Researcher: The target is a protein-tyrosine-phosphatase from Lactobacillales: MIVHPERNAHFREDPNHLLPFLDMGCLAQLTAPSYVGVFGKDIQKTAKTMVKHNLVQMAASDAHGVSKRTFYLKECYKQIGKDFGKEKVVQMKQVAKDLINGDEISYPVYEEVKKKKFGLF

The starting design is an 81-residue minibinder: SRRRELRRLLRGLAEARTDEEILEYARQLMQSEEFLRALARERDLPVFREANGRLFVVIPLDPDENPAEELRRMFLDAVAN

Predicted starting complex, target first:
Amino acid sequence: MIVHPERNAHFREDPNHLLPFLDMGCLAQLTAPSYVGVFGKDIQKTAKTMVKHNLVQMAASDAHGVSKRTFYLKECYKQIGKDFGKEKVVQMKQVAKDLINGDEISYPVYEEVKKKKFGLF
Amino acid sequence: SRRRELRRLLRGLAEARTDEEILEYARQLMQSEEFLRALARERDLPVFREANGRLFVVIPLDPDENPAEELRRMFLDAVAN
């Protein structure tokens, strides 16, 4: 399981670099403070892109999914729900629950991020 | 034979020239529970087990390094004496 991929410079430059890791069977875990902007707008933007395209399958307050700062996790899921709908929140919470319980994990099909043509404008 | 296969995969990983090659060798090494437990033990990494017996090792990545290269270094170091 790859943790906080949104904080890695190579994944931030191109989130599609995460696809080969997912293709080989890795899970990716978002850290909740990234989504709510604690680490700045660039990391927040990457976190939102990764959630949108299912490049991350769950969120946690820290690398181990154990939280001393549970309000970031609650706020993260609240914002994900506003951005992408309650069903995505339910799916992400279910993946985290399945992992902790040792149950079979079923997660959404992830998809490629389409690059915008900013170089022209 | 099992140890011979792991040594073959680790040699391939060390000699890999592209991120794709690195990840393919890493994928095969990750199918060995023995290897994953050694990696987790050497690096003091959390481990989760799925109901079907699949093992997940928690891997934090350096913010500034290439993820495939970092994975290679971690995997090769896991079996270094």
């Amino acid at each position: 399981m790859i943790v906080h991929p949104e904080r890695n410079a190579h994944f931030r430059e191109d989130p599609n670099h995460l696809l080969p890791f997912l293709d080989m069977g890795c899970l990716a875990q978002l850290t909740a403070p990234s989504y709510v902007g604690v680490f700045g707008k660039d990391i927040q933007k990457t976190a939102k892109t990764m959630v949108k395209h299912n490049l991350v399958q769950m969120a946690a307050s820290d690398a181990h999914g154990v939280s001393k700062r549970t309000f970031y996790l609650k706020e993260c899921y609240k914002q994900i729900g506003k951005d992408f709908g309650k069903e995505k929140v339910v799916q992400m919470k279910q993946v985290a629950k399945d992992l902790i319980n040792g149950d079979e994990i079923s997660y959404p099909v992830y998809e490629e991020v389409k690059k915008k043509k900013f170089g022209l404008f | 034979s099992r140890r011979r296969e792991l040594r073959r995969l680790l040699r391939g990983l060390a000699e890999a020239r592209t991120d794709e090659e690195i990840l393919e060798y890493a994928r095969q090494l990750m199918q060995s529970e023995e290897f994953l437990r050694a990696l987790a033990r050497e690096r003091d990494l959390p481990v989760f087990r799925e109901a079907n017996g699949r093992l997940f090792v928690v891997i934090p990545l350096d913010p500034d390094e290439n993820p495939a290269e970092e994975l290679r270094r971690m995997f090769l170091d896991a079996v270094a004496n």

Where do they meet?

Modeller: Binder V57 and I59 pair backbones with target M1 and V3. The following binder loop and P67 lie along target N8 to F11. A binder helix carrying L23 covers target P20, F21 and M24, while binder positions 48 to 56 reach the region from target L99 to I105. All structures and binding outcomes here are predictions from a modelled interface, not measurements.

Researcher: What does F56→Y do in the binder?

Modeller: F56 sits on a strand against target L27, L99 and I105. The variant comes out ahead in the prediction and is kept. Tyrosine touches the same residues, so the contacts don't explain the gain.

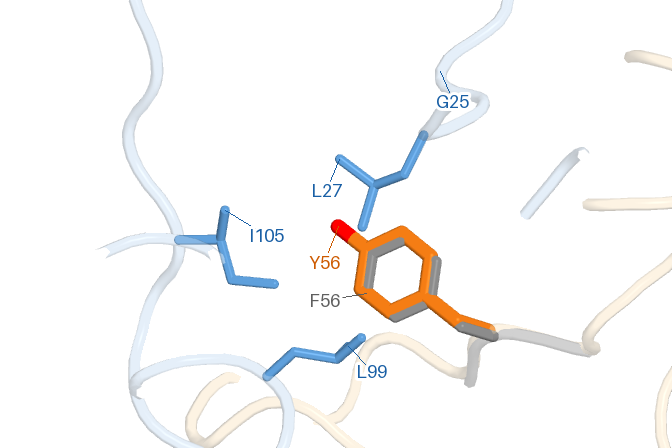
F56→Y, with the old side chain gray, the new one orange, and target G25, L27, L99 and I105 blue. Each close-up shows one of several predicted models, with close polar atoms joined by dashes; some don't hold up in repeat predictions, and the text doesn't count them.

Researcher: And L23→F?

Modeller: L23 rests against target P20, F21 and M24. This variant falls far behind the best design so far, with no reliable binding arrangement predicted. The rigid ring may be too bulky for that hydrophobic patch.

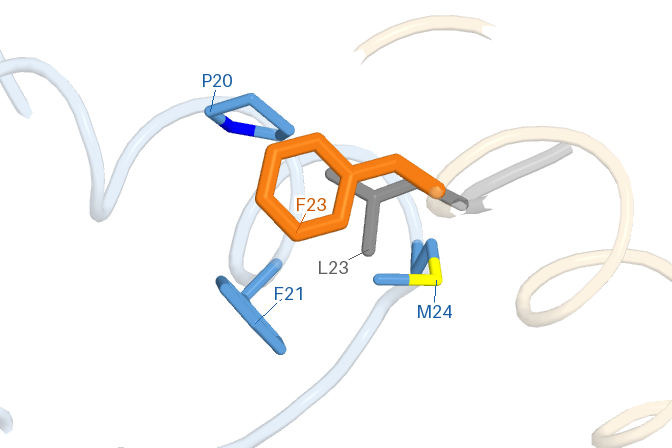
L23→F beside target P20, F21 and M24.

Researcher: What about P67→T?

Modeller: P67 starts a helix, touching target N8, H10, F11 and F21. The prediction puts threonine far behind and cannot place the binder with confidence. Proline probably both fits the aromatic surface and holds the backbone in shape.

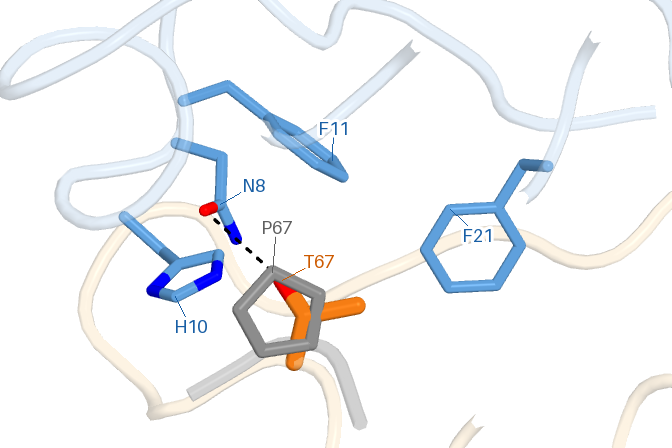
P67→T beside target N8, H10, F11 and F21.

Researcher: How does E50→Q fare?

Modeller: E50, on a strand, touches target E104 and I105 and hydrogen-bonds to the I105 backbone. Glutamine comes out far ahead in the prediction and is carried forward. It bonds to the backbone of target L99 and D103 and touches G102. Binder R54 gains a bond to target G25 and binder F48 reaches target I100, though binder A51 leaves target D103. Removing a negative charge near acidic residues while adding a hydrogen-bond donor plausibly helps.

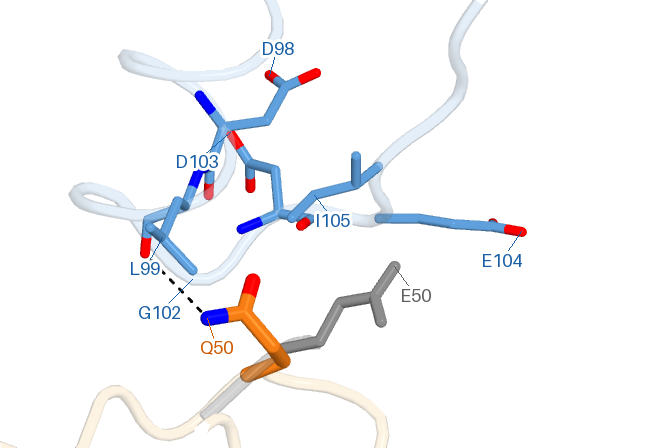
E50→Q among target L99, G102, D103, E104 and I105.

Researcher: What happens with R27→W/E65→H?

Modeller: Helix residue R27 touches target M24, and loop residue E65 bonds through its backbone to target N8. The pair comes out behind in the prediction. Both contacts persist, and this variant alone cannot show which mutation is responsible.

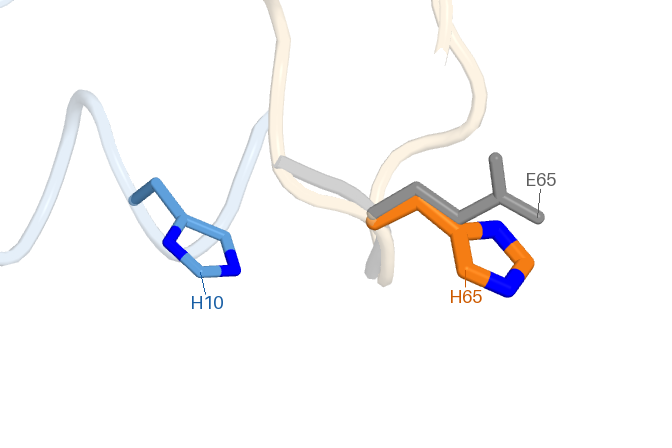
E65→H near target H10.

Researcher: And L61→R?

Modeller: L61 reaches from the loop to target I2 and F11. Arginine lands far behind in the prediction. It retains only I2, while binder I59 loses its contact with target I2 and its bond to V3, and binder P67 leaves target N8. A charge in this nonpolar spot probably disturbs the strand pairing.

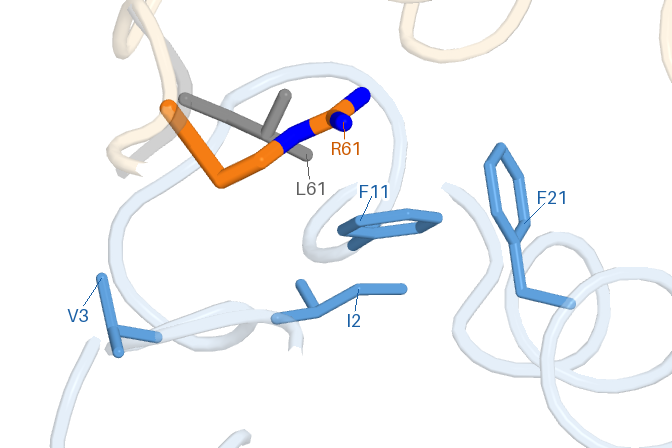
L61→R beside target I2, V3, F11 and F21.

Researcher: What about going back with Y56→F?

Modeller: Y56 lies against target L27, L99 and I105. The reversal comes out about level in the prediction, so tyrosine stays. The contacts are unchanged, suggesting that the hydroxyl matters little now that Q50 is present.

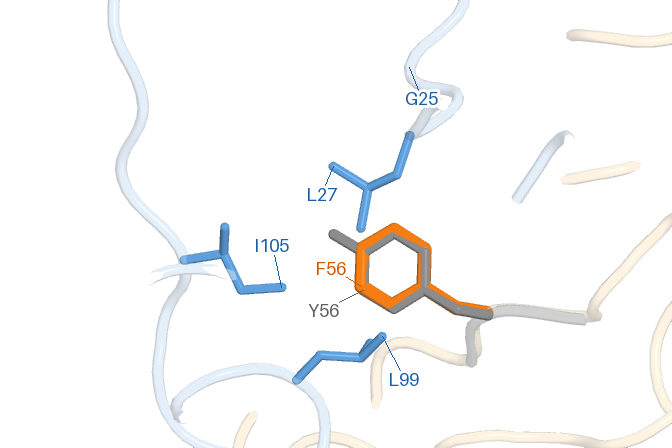
Y56→F beside target G25, L27, L99 and I105.

Researcher: And E65→H alone?

Modeller: E65 has that backbone bond to target N8. The prediction is about level, and glutamate stays. Histidine preserves the bond, which needs no particular side chain. That points to R27→W as the likely cost in the earlier pair.

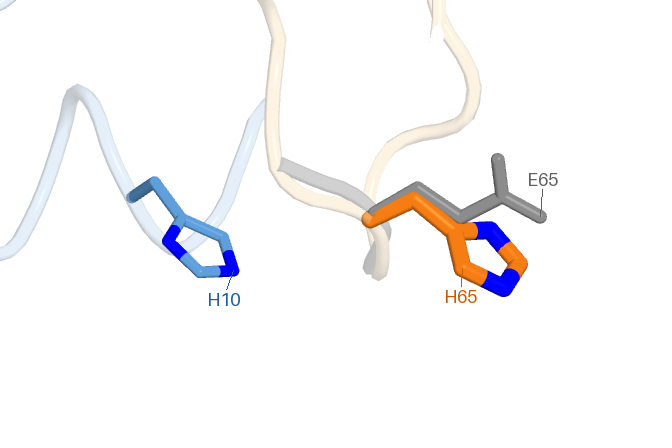
E65→H near target H10.

Researcher: What does Q50→H do?

Modeller: Q50 bonds to the backbone of target L99 and D103 and touches G102. Histidine comes out far behind in the prediction. It bonds to target D98 instead and touches L99 and G102. Binder A51 and R54 lose their bonds to target G102 and G25, and binder F48 leaves target I100. The ring apparently cannot reproduce the amide's geometry.

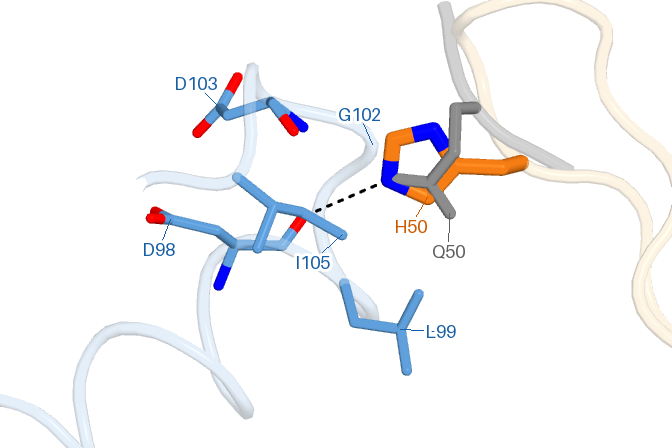
Q50→H among target D98, L99, G102 and D103.

Researcher: How about R27→M?

Modeller: R27 leans on target M24. Methionine comes out behind in the prediction, although it still touches M24 and binder N66 gains contact with target H10. Given the tryptophan result, arginine's charge or polar tip may be useful, but the contacts don't show why.

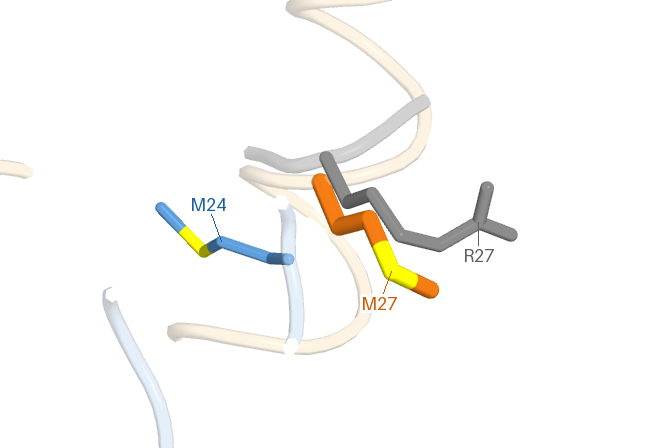
R27→M beside target M24.

Researcher: And V58→A/N66→P?

Modeller: Strand residue V58 touches target M1 and V3, while loop residue N66 bonds through its backbone to target H10. This variant moves ahead in the prediction and becomes the best design so far. A58 only grazes M1 and V3, and P66 rests against H10 without the bond. Binder F48, I59 and P67 lose contact with target I100, I2 and N8, respectively. Proline might stiffen the loop enough to compensate, but neither mutation can be credited separately.

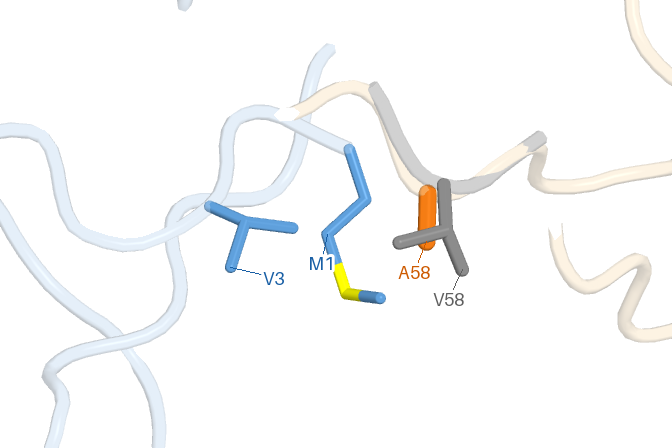
V58→A beside target M1 and V3.

Researcher: What about E33→P?

Modeller: E33 sits in a helix with no lasting target contact. The variant comes out about even in the prediction and is not kept. Proline makes no steady contact either, which probably explains the indifference.

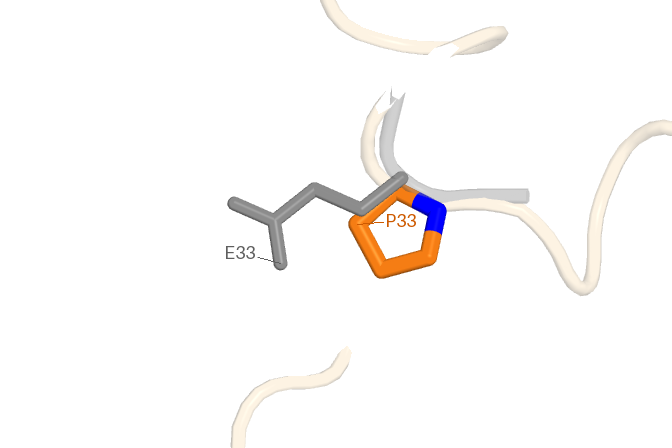
E33→P, with no target residue close enough to draw.

Researcher: How does Q50→G/P67→T fare?

Modeller: Q50 now bonds to target L99 and touches G102, while P67 meets target H10, F11 and F21. The pair falls far behind in the prediction, with no dependable placement of the binder. P67→T did that alone earlier, so the cost of glycine is unknown.

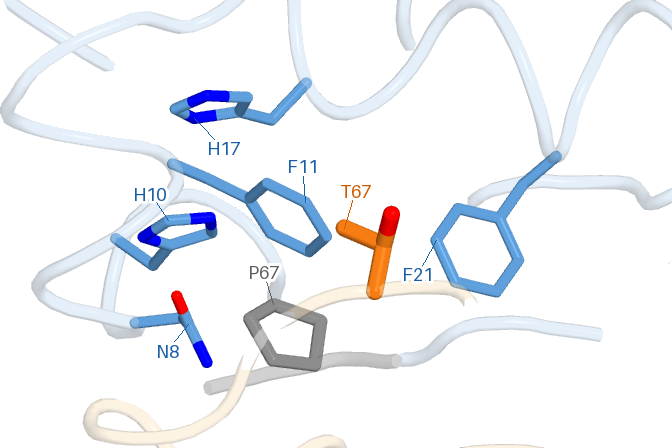
P67→T beside target N8, H10, F11, H17 and F21.

Researcher: And I59→E/E65→T?

Modeller: I59 pairs with target M1 and V3, and E65 bonds to target N8. The prediction leaves this variant far behind. Those backbone bonds all survive, so they don't explain it. Since position 65 tolerated histidine, I suspect the new charge on the pairing strand, though that mutation is not isolated.

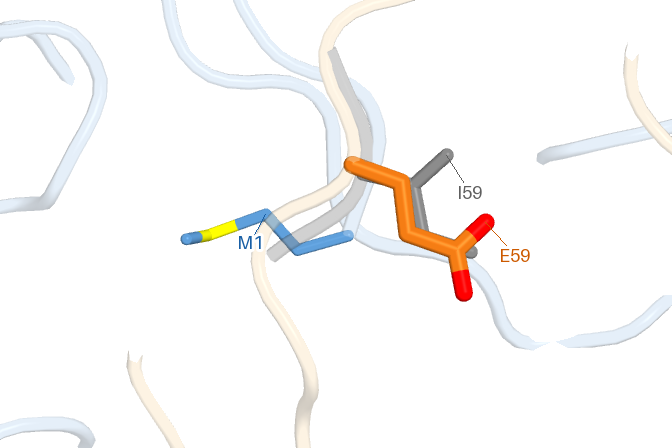
I59→E beside target M1.

Researcher: What happens with Q50→T/D62→N?

Modeller: Q50 engages target L99 and G102, and loop residue D62 bonds through its backbone to target N8. Together the mutations come out far behind in the prediction. N62 keeps its bond, whereas T50 only touches target I105. Threonine may be too short to reach the L99 backbone, although N62 could contribute.

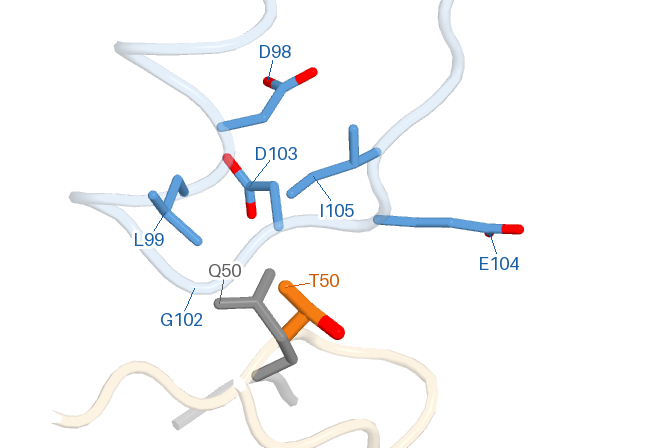
Q50→T among target L99, G102, D103 and I105.

Researcher: What about A51→S?

Modeller: A51, in a loop, shares a backbone hydrogen bond with target G102. Serine finishes about level in the prediction, so alanine stays. It keeps that bond and adds another from its hydroxyl to G102, perhaps merely replacing a bond to water.

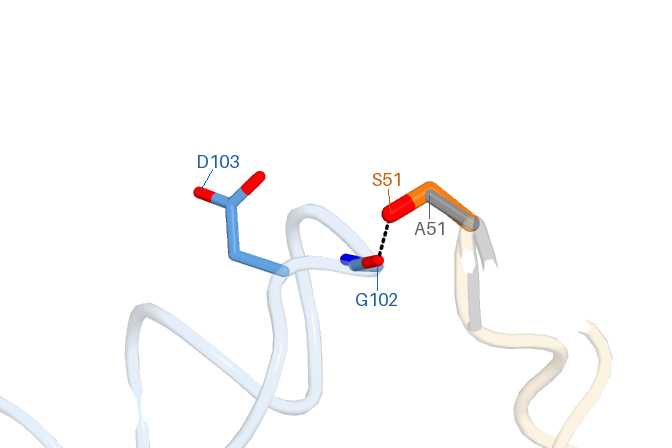
A51→S beside target G102 and D103.

Researcher: And E70→S?

Modeller: Helix residue E70 has no stable contact with the target. Serine comes out ahead in the prediction and is kept. It has none either, but binder P60 now touches target V3, and binder L61 reaches target F21. The effect may be indirect, letting the loop settle closer.

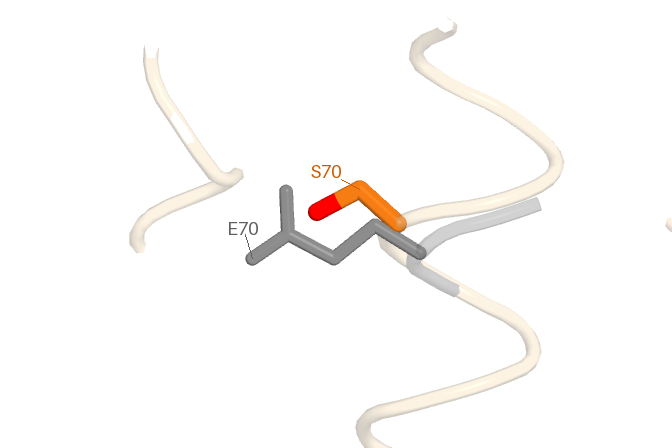
E70→S, with no target residue close enough to draw.

Researcher: Which design is best overall?

Modeller: The one carrying E50→Q/F56→Y/V58→A/N66→P/E70→S: SRRRELRRLLRGLAEARTDEEILEYARQLMQSEEFLRALARERDLPVFRQANGRLYVAIPLDPDEPPAESLRRMFLDAVAN

It comes out far ahead of the start in the prediction, with a confidently modelled interface.

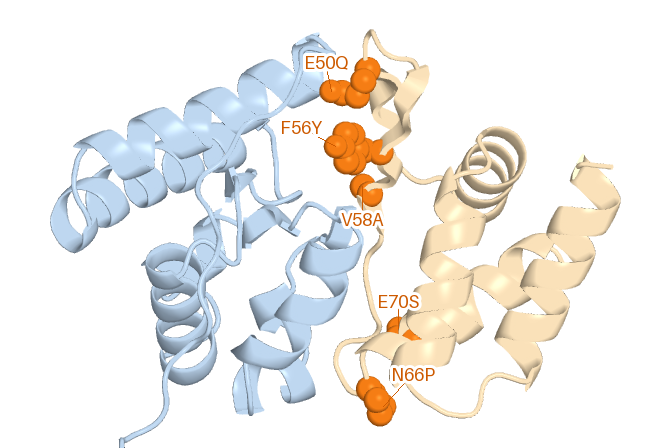
The final complex, with the target pale blue, the binder pale orange and side chains that differ from the start as orange spheres.

Researcher: So what does this target want from a binder?

Modeller: The predictions favor a strand whose positions 57 and 59 pair with target M1 and V3, followed by a loop offering backbone bonds to target N8, A9 and H10. Glutamine suits binder position 50, where it can donate a hydrogen bond to the target L99 backbone. The nonpolar patches favor binder L23 against target P20, F21 and M24, binder L61 against target I2 and F11, and binder P67 against target H10, F11 and F21. Either tyrosine or phenylalanine serves at binder position 56. Arginine is preferred at 27, serine at 70, and A58 and P66 as a pair.

In the binder, the predictions argue against phenylalanine at 23, arginine at 61, threonine at 67, hydrophobic replacements at 27, and glutamate or histidine at 50. Less certainly, because those mutations came in pairs, they disfavor short side chains at 50 and a negative charge at 59.